# Fitting a helical minibinder to an OsmC peroxiredoxin

The surface covered by this binder is mostly helix, with an adjoining loop and the edge of a sheet. Small nonpolar side chains and a histidine lie along its middle, and acidic and basic residues surround them. It belongs to a bacterial OsmC family peroxiredoxin.

Target sequence: MSHISTVRYTGNLHNDLTHLQSGDTISTDAPTDNNGKGEAFSPTDLLATSLAACALTIMGMKADDLSVGLAGARAEVGKEMAANPRRVAKVTVDFYLNADLDERSRAVLEAAAHTCPVAKSLSADLVQEFVFHYE

The starting binder was an 84-residue helical miniprotein that could not be placed on the target with confidence.

Starting sequence: SRVEEVRARMERAVARFRRSVELSANLIARLARWYVEKGESLRGYLADVREILENLAEDYRMFVRNYERLERELARAEREEAAQ

Folding the sequences together gives this model.
């Protein structure tokens, strides 16, 4: 199995991540409520945000099947932490989609969002809440 | 306690599946209204519903696997508590 990325700890609870195929880089910091500086995504911020990105990607594929445009769709991500052990308890994703989408397209895209691989891979105890807004 | 924690997880597993059922039902109903109002092909509605129901069936299988694991954890926690 080939590797997909590298992670380098650079001190002060900071990491540099490199996506090997593309060369793209991301940085992470521990959050301020866990002894970090909060100057970048925390690792659990990335976990939560990946749910929204995955859902939008699957919705994009379905939009192509429907021959509707989804470019410009956006999402806002909330994260709630729990203790004992420290973990992500809930991820809320607010999607903002074009009001011109007809009701079938809305239903089919909403269904698609829930089927994404990240959603299926996350802990069963992690509550996922998707809210769809048409603007 | 450990027993209370496992019971709470079991309750959340049931609630998660209940929400999945409610979502699927809502989407199927919204699609029905649209296809009837637009006079569109019933074949299209059947296809959209099939996909939703297939995803619900997958959610059910995941729910059952998780619930069965939690039942085993509960039995272990109860034995450990009784042994104290």
């Amino acid at each position: 199995m080939s590797h997909i990325s590298t992670v380098r700890y650079t001190g002060n609870l900071h990491n540099d991540l490199t996506h090997l195929q593309s060369g793209d880089t991301i940085s992470t910091d521990a959050p301020t409520d866990n002894n970090g500086k909060g100057e970048a995504f925390s690792p659990t911020d990335l976990l939560a945000t990946s749910l929204a990105a995955c859902a939008l990607t699957i919705m994009g594929m379905k939009a192509d099947d429907l021959s509707v445009g989804l470019a410009g769709a956006r999402a806002e991500v909330g994260k709630e932490m729990a203790a004992n052990p420290r973990r992500v308890a809930k991820v809320t994703v607010d999607f903002y989609l074009n009001a011109d989408l007809d009701e079938r397209s809305r239903a089919v895209l909403e269904a698609a969002a829930h089927t994404c691989p990240v959603a299926k891979s996350l802990s069963a105890d992690l509550v996922q809440e998707f809210v769809f807004h048409y603007e | 306690s450990r027993v209370e924690e496992v019971r709470a997880r079991m309750e959340r597993a049931v609630a998660r599946f209940r929400r999945s059922v409610e979502l699927s039902a809502n989407l199927i109903a919204r699609l029905a209204r649209w296809y009837v109002e637009k006079g569109e092909s019933l074949r299209g509605y059947l296809a959209d519903v099939r996909e939703i129901l297939e995803n619900l069936a997958e959610d059910y299988r995941m729910f059952v696997r998780n619930y069965e694991r939690l039942e085993r954890e509960l039995a272990r926690a109860e034995r450990e508590e009784a042994a104290q």

A script chose the mutations, applying each set to the best design so far. All structures and binding outcomes here came from computational prediction, and none was measured.

## Design 1: E51D

E51D shortened an acidic side chain in the binder's second helix, where Glu51 had no reliable contacts to assign. Predicted binding was essentially unchanged. The binder's placement stayed uncertain with Asp51, and the starting sequence was retained.

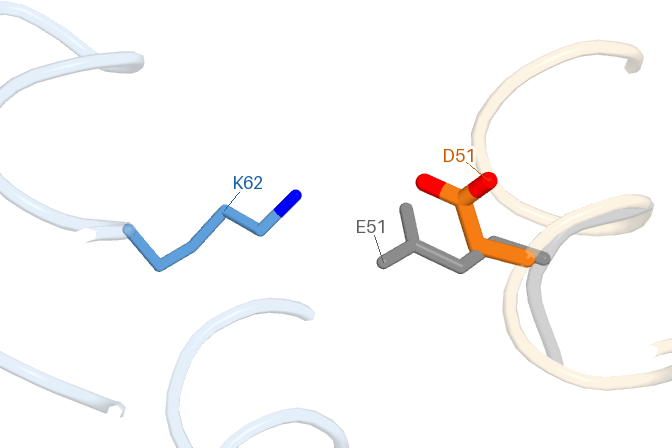
E51D beside target Lys62, with the old side chain in gray, the new one in orange and the target residue in blue. Dashes in these pictures mark polar contacts in a single prediction; only those that persist from model to model count as bonds in the text.

## Design 2: R19Q

R19Q removed a positive charge from the first helix, at an arginine whose partners were likewise unknown. Predicted affinity stayed about the same. Gln19 made no consistent contact with the target, and the mutation was dropped.

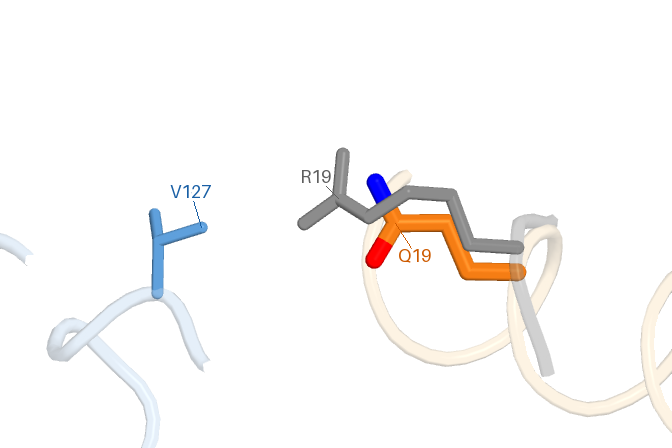
R19Q with target Val127.

## Design 3: R30K

R30K exchanged a first-helix arginine, its contacts still unresolved, for lysine. This was a poorer predicted binder and was discarded. Since the charge was preserved, arginine's reach or hydrogen bonding may have mattered, but the complex was too uncertain to tell.

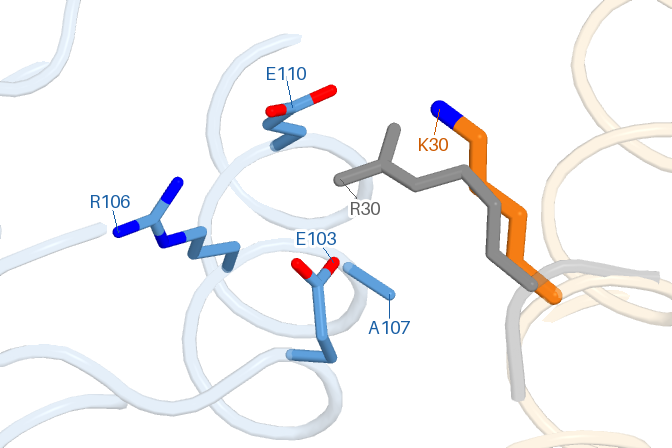
R30K with target Glu103, Arg106, Ala107 and Glu110.

## Design 4: R16S

R16S put a small serine in place of another first-helix arginine without assignable contacts. Predicted binding was roughly unchanged, so Arg16 stayed. The binder still lacked a dependable position, which left little to learn about this side chain.

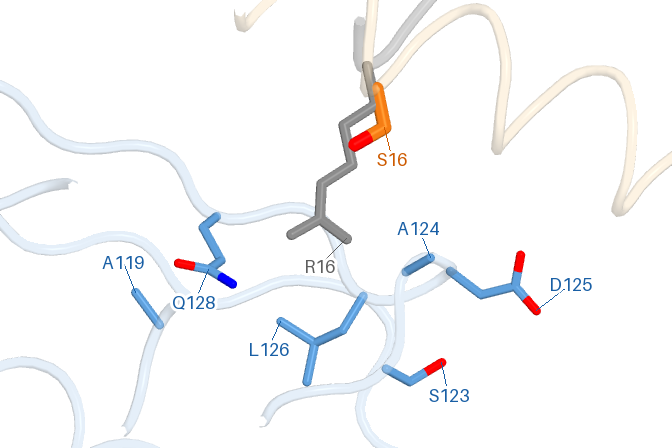
R16S with target Ala119, Ser123, Ala124, Asp125, Leu126 and Gln128.

## Design 5: V36G

V36G removed a branched side chain near the end of the first helix, where Val36 had no established partner. Predicted binding was improved, making this the best design so far. Gly36 had no persistent target contact, so the benefit was probably indirect, perhaps through greater backbone freedom near the turn between the helices.

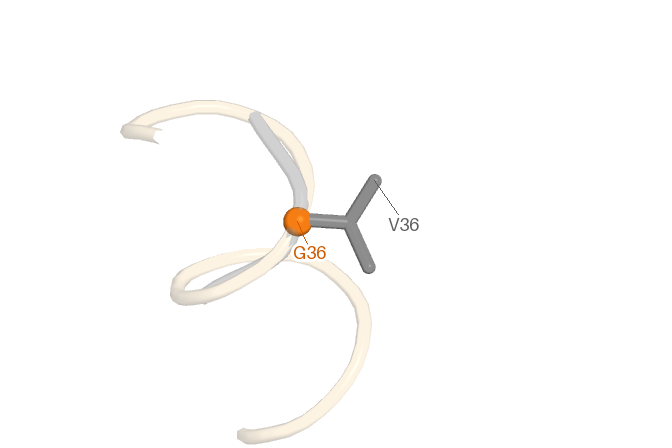
V36G, with no target residue close enough to draw.

## Design 6: L23R and D59Q

L23R replaced a leucine resting against target His114, while D59Q neutralized an aspartate that formed a salt bridge with target Lys120. Predicted affinity was about the same, and neither mutation was kept.

Arg23 lay against His114 and hydrogen bonded to it. Gln59 lost hold of the target, and binder Arg16 lost its hydrogen bond to the backbone of target Ser123. Gains and losses may have cancelled out.

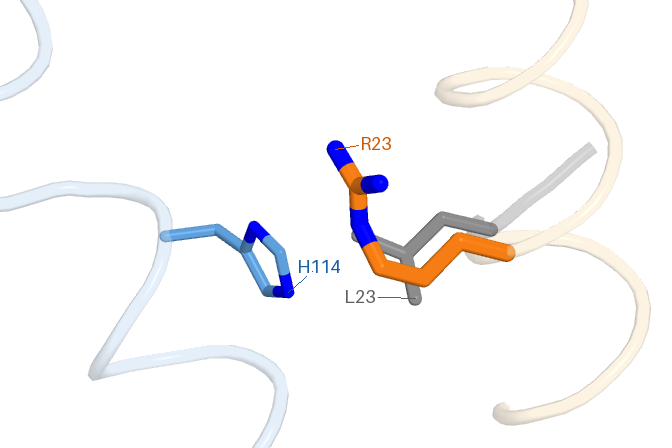
L23R with target His114.

## Design 7: L23I

L23I swapped the same leucine, lying against target His114, for its isomer. Predicted affinity was higher, and Ile23 joined Gly36 in the best design so far. The contact partner was still His114. Isoleucine branches closer to the backbone and may have fitted the histidine ring more snugly, though the contacts alone did not explain the gain.

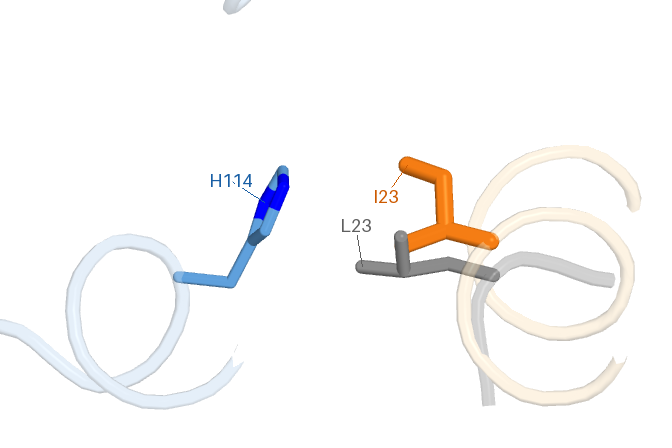
L23I with target His114.

## Design 8: R9M and I52L

R9M replaced an arginine salt-bridged to target Asp125, and I52L reshaped an isoleucine nestled against target Ala111. Predicted binding was reduced, and both were discarded.

Met9 and Leu52 only grazed those partners. Target Lys120 also lost its hydrogen bond with binder Asn55 and its salt bridge with binder Asp59. The missing charge, looser packing or both could have unsettled the interface.

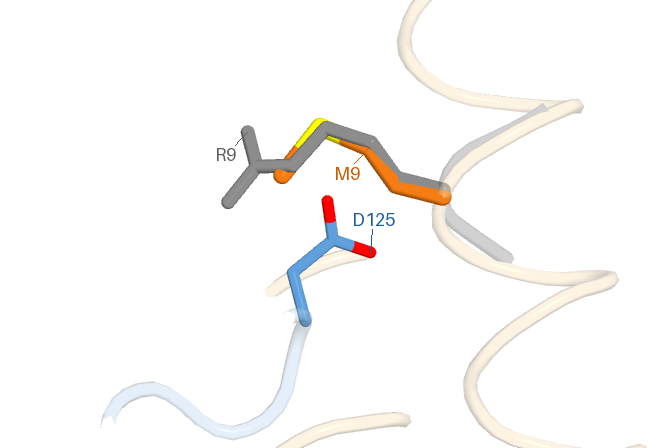
R9M with target Asp125.

## Design 9: R43E

R43E reversed a charge early in the second helix, where Arg43 had no regular contact with the target. The result was a better predicted binder, and Glu43 was carried forward. It did not engage the target either. An acidic residue near a helix's amino terminus can stabilize that helix, which offers one possible explanation.

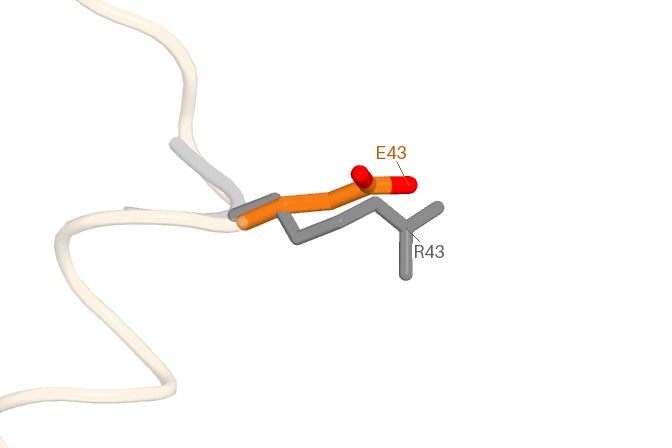
R43E, with no target residue near enough to show.

## Design 10: N55D

N55D made an acid of a second-helix asparagine that sat against target Thr115 and hydrogen bonded to target Lys120. Predicted affinity was lower, so Asn55 stayed.

Asp55 still touched Thr115 but lost the bond to Lys120, despite their opposite charges. With binder Glu58 and Asp59 close by, another carboxylate may have crowded too much negative charge together.

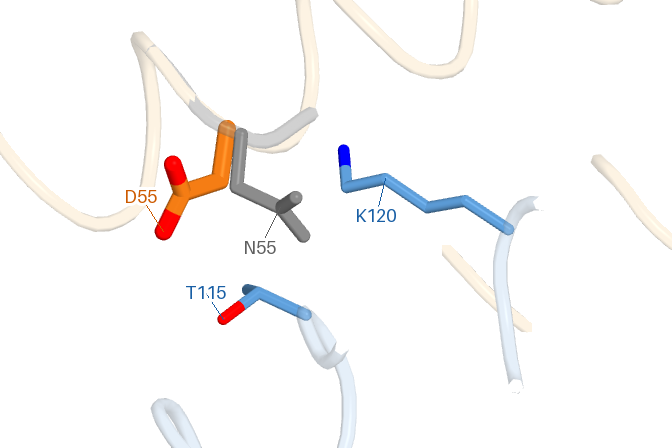
N55D with target Thr115 and Lys120.

## Design 11: M62Y

M62Y introduced an aromatic ring where a second-helix methionine leaned on target Lys120. Predicted binding was reduced, and the mutation was set aside. Tyr62 rested against target Ala124 instead. Flexible methionine probably followed the lysine's hydrocarbon stem better than a rigid ring could.

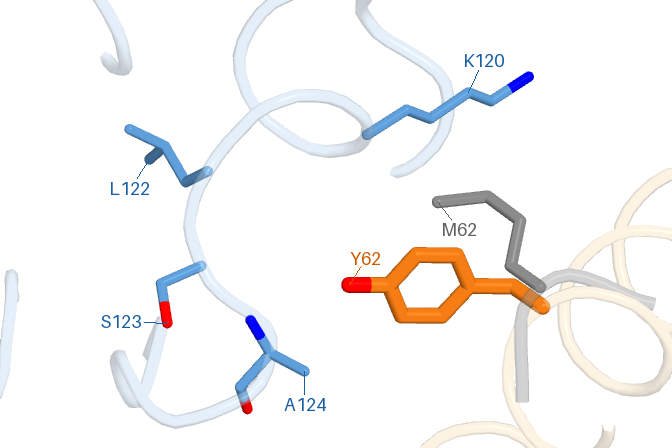
M62Y with target Lys120, Leu122, Ser123 and Ala124.

## Design 12: N66D and Y67W

Farther along the second helix, N66D altered an asparagine that brushed target Ala124, and Y67W enlarged a tyrosine with no lasting target contact. Predicted binding was improved, and both entered the best design so far.

Asp66 still only brushed Ala124, and Trp67 found no regular partner. Elsewhere, binder Arg16 gained a hydrogen bond to the backbone of target Leu122. The binder may have settled a little differently, but neither mutation could be credited alone.

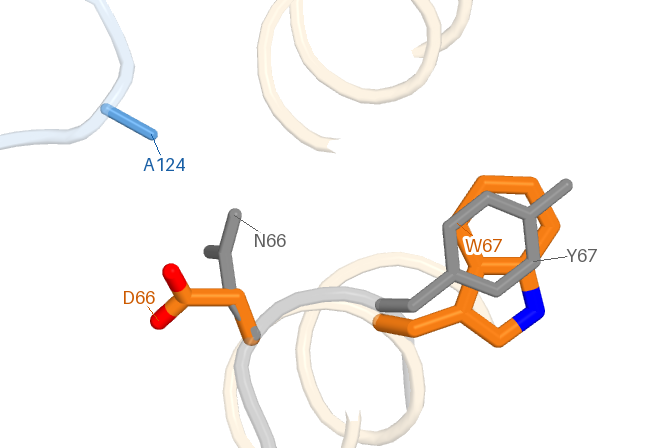
N66D and Y67W with target Ala124.

## Design 13: E5R and N26D

E5R and N26D changed the charges of two first-helix residues, neither in sustained contact with the target. Predicted affinity hardly moved, and the pair was dropped. Arg5 and Asp26 also stayed off the interface, which probably explained the tolerance.

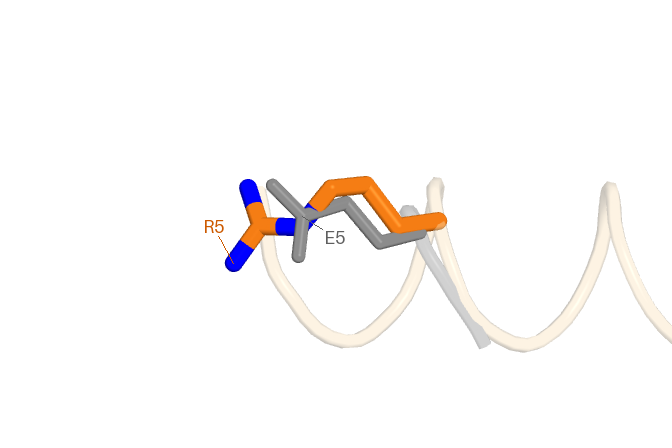
E5R, with no target residue close enough to draw.

## Design 14: Y45F

Y45F removed the hydroxyl from a second-helix tyrosine that had no consistent target partner. Predicted binding was effectively unchanged, and Tyr45 remained. Phe45 gained no partner, suggesting that the hydroxyl mattered little to the interface.

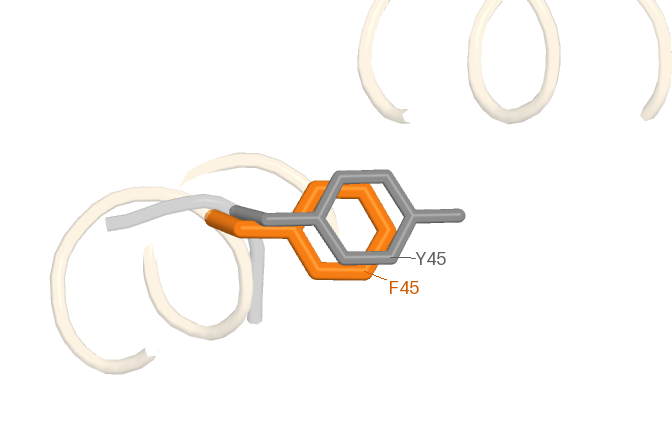
Y45F, without any nearby target residue to show.

## Design 15: A47E and E71Q

A47E added a negative charge to the second helix and E71Q removed one, both at positions without stable target contacts. This was neither a better nor a poorer predicted binder, and it was not retained. The new side chains formed no lasting contacts, so moving the charge apparently had little effect on the target.

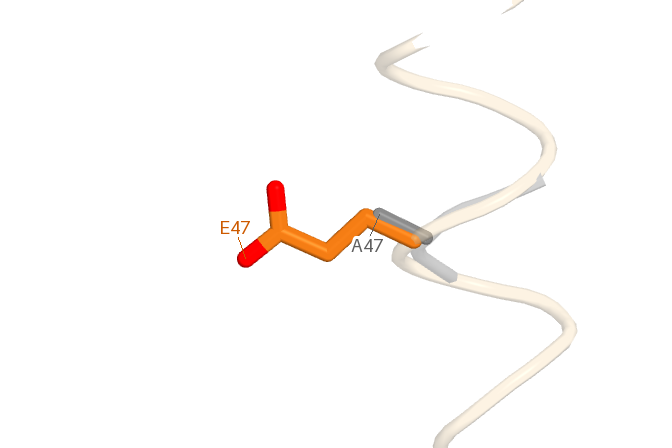
A47E, with no target residue within drawing range.

## Design 16: E5R and A47E

E5R and A47E next appeared together, replacing a glutamate and an alanine that lay outside the interface. Predicted affinity was again about level, and neither was carried forward. As in their earlier pairings, Arg5 and Glu47 did not engage the target.

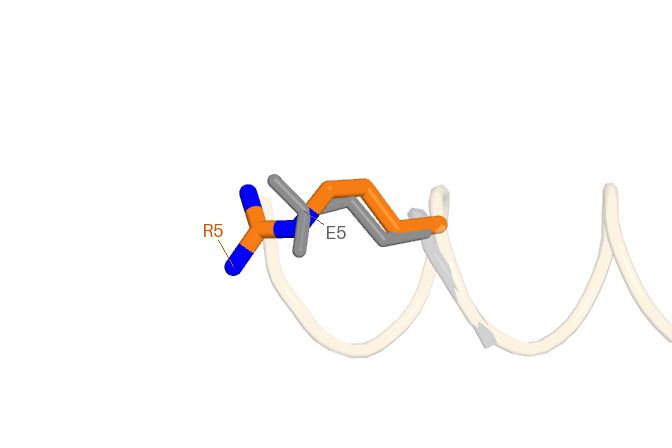
E5R, with no target residue near enough to include.

## Design 17: R30Y

R30Y put tyrosine in place of the first-helix arginine, which by now formed a salt bridge with target Glu110. Predicted binding was greatly reduced, and Arg30 was retained.

The variant could no longer be positioned reliably. Neutral tyrosine cannot supply that salt bridge, but lysine had also fared worse in the starting sequence. The site therefore seemed to favor arginine's long reach and guanidinium group as well as its charge.

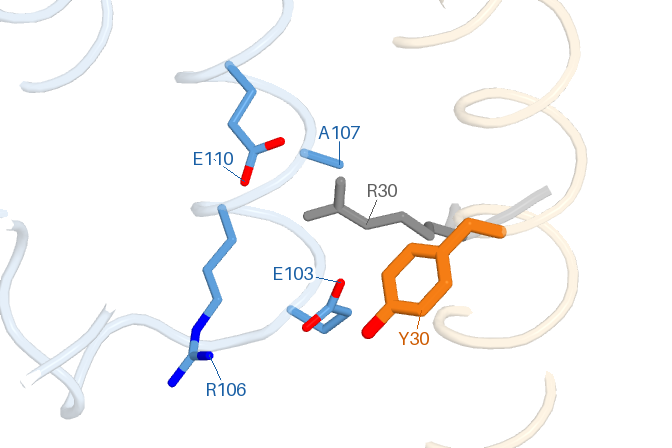
R30Y laid onto the earlier design's pose, with target Glu103, Arg106, Ala107 and Glu110.

## Design 18: Y35R and E51Q

Y35R replaced a tyrosine that lay against target Arg104 and hydrogen bonded to it. E51Q neutralized a glutamate salt-bridged to target Lys62. Predicted affinity was far lower, and both were rejected.

Arg35 made no persistent contact, possibly because Arg104 repelled it, and Gln51 held Lys62 through a hydrogen bond alone. Binder Trp34, Asp48 and Ile52 gained packing against target Asp102, Val108 and Ala111, respectively, but this evidently did not compensate. Either mutation, or both, could have caused the drop.

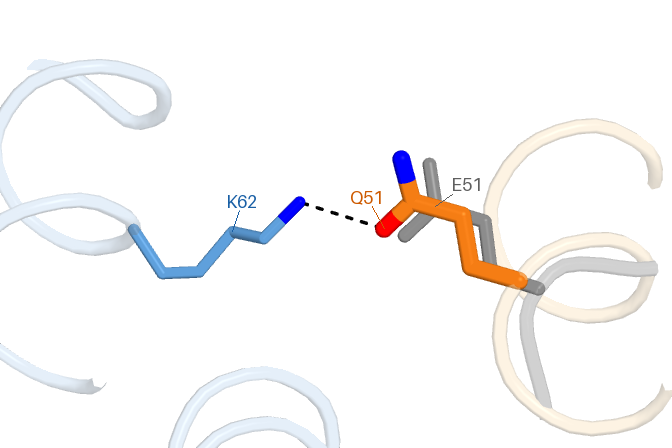
E51Q with target Lys62.

## Design 19: E71Q

E71Q, this time alone, neutralized a second-helix glutamate with no regular target partner. Predicted binding was about unchanged, and Glu71 stayed. Gln71 also remained outside the interface, consistent with a position that tolerated either residue.

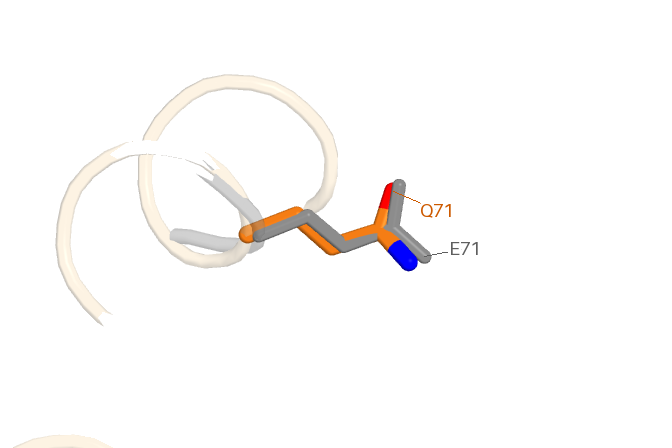
E71Q, with no target residue close enough to show.

## The final design

Design 12 was the best overall, carrying L23I, V36G, R43E, N66D and Y67W. It was a far better predicted binder than the start, with a confidently modelled interface.

Final sequence: SRVEEVRARMERAVARFRRSVEISANLIARLARWYGEKGESLEGYLADVREILENLAEDYRMFVRDWERLERELARAEREEAAQ

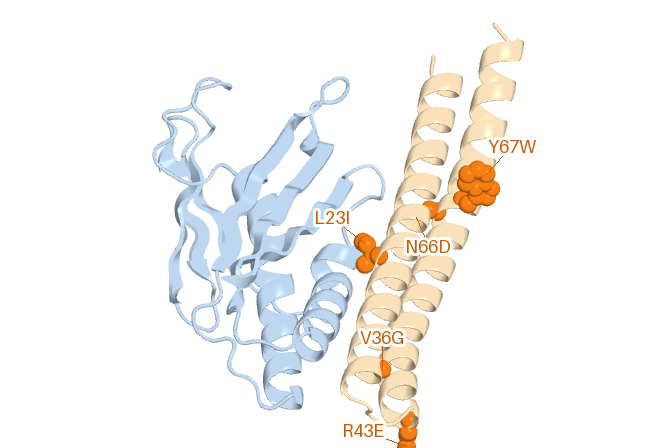
The final complex, with the target in pale blue, the binder in pale orange and the side chains that differ from the start as orange spheres.

## What this target wants from a binder

The predictions favored nonpolar side chains along the target's helix. Binder Ile23 met target His114 and was preferred to leucine, while binder Leu27 covered target Ala107 and Ala111. Binder Leu31, Trp34 and Tyr35 gathered around target Arg104, with the tyrosine adding a hydrogen bond. Positions 27, 31 and 34 were never varied, so their roles rest on the modelled structure.

Around this strip, the predictions favored complementary charges. On the binder's first helix, Arg30 paired with target Glu110, and Arg9 and Arg12 with target Asp125, although Arg12 also sat near the like-charged target Arg87. Binder Arg16 hydrogen bonded to the target backbone at Ala119, Leu122 and Ser123. The second helix supplied acids: Asp48 for target Arg104, Glu51 for target Lys62, and Glu58 and Asp59 for target Lys120. That lysine was also served by a neutral amide at binder position 55 and a flexible methionine at 62.

The predictions argued against lysine and especially tyrosine at 30, aspartate at 55, tyrosine at 62, and the pairs R9M with I52L and Y35R with E51Q. Away from the interface, most mutations made little difference, but glycine at 36, glutamate at 43 and the combination of Asp66 with Trp67 were favored despite little or no contact with the target.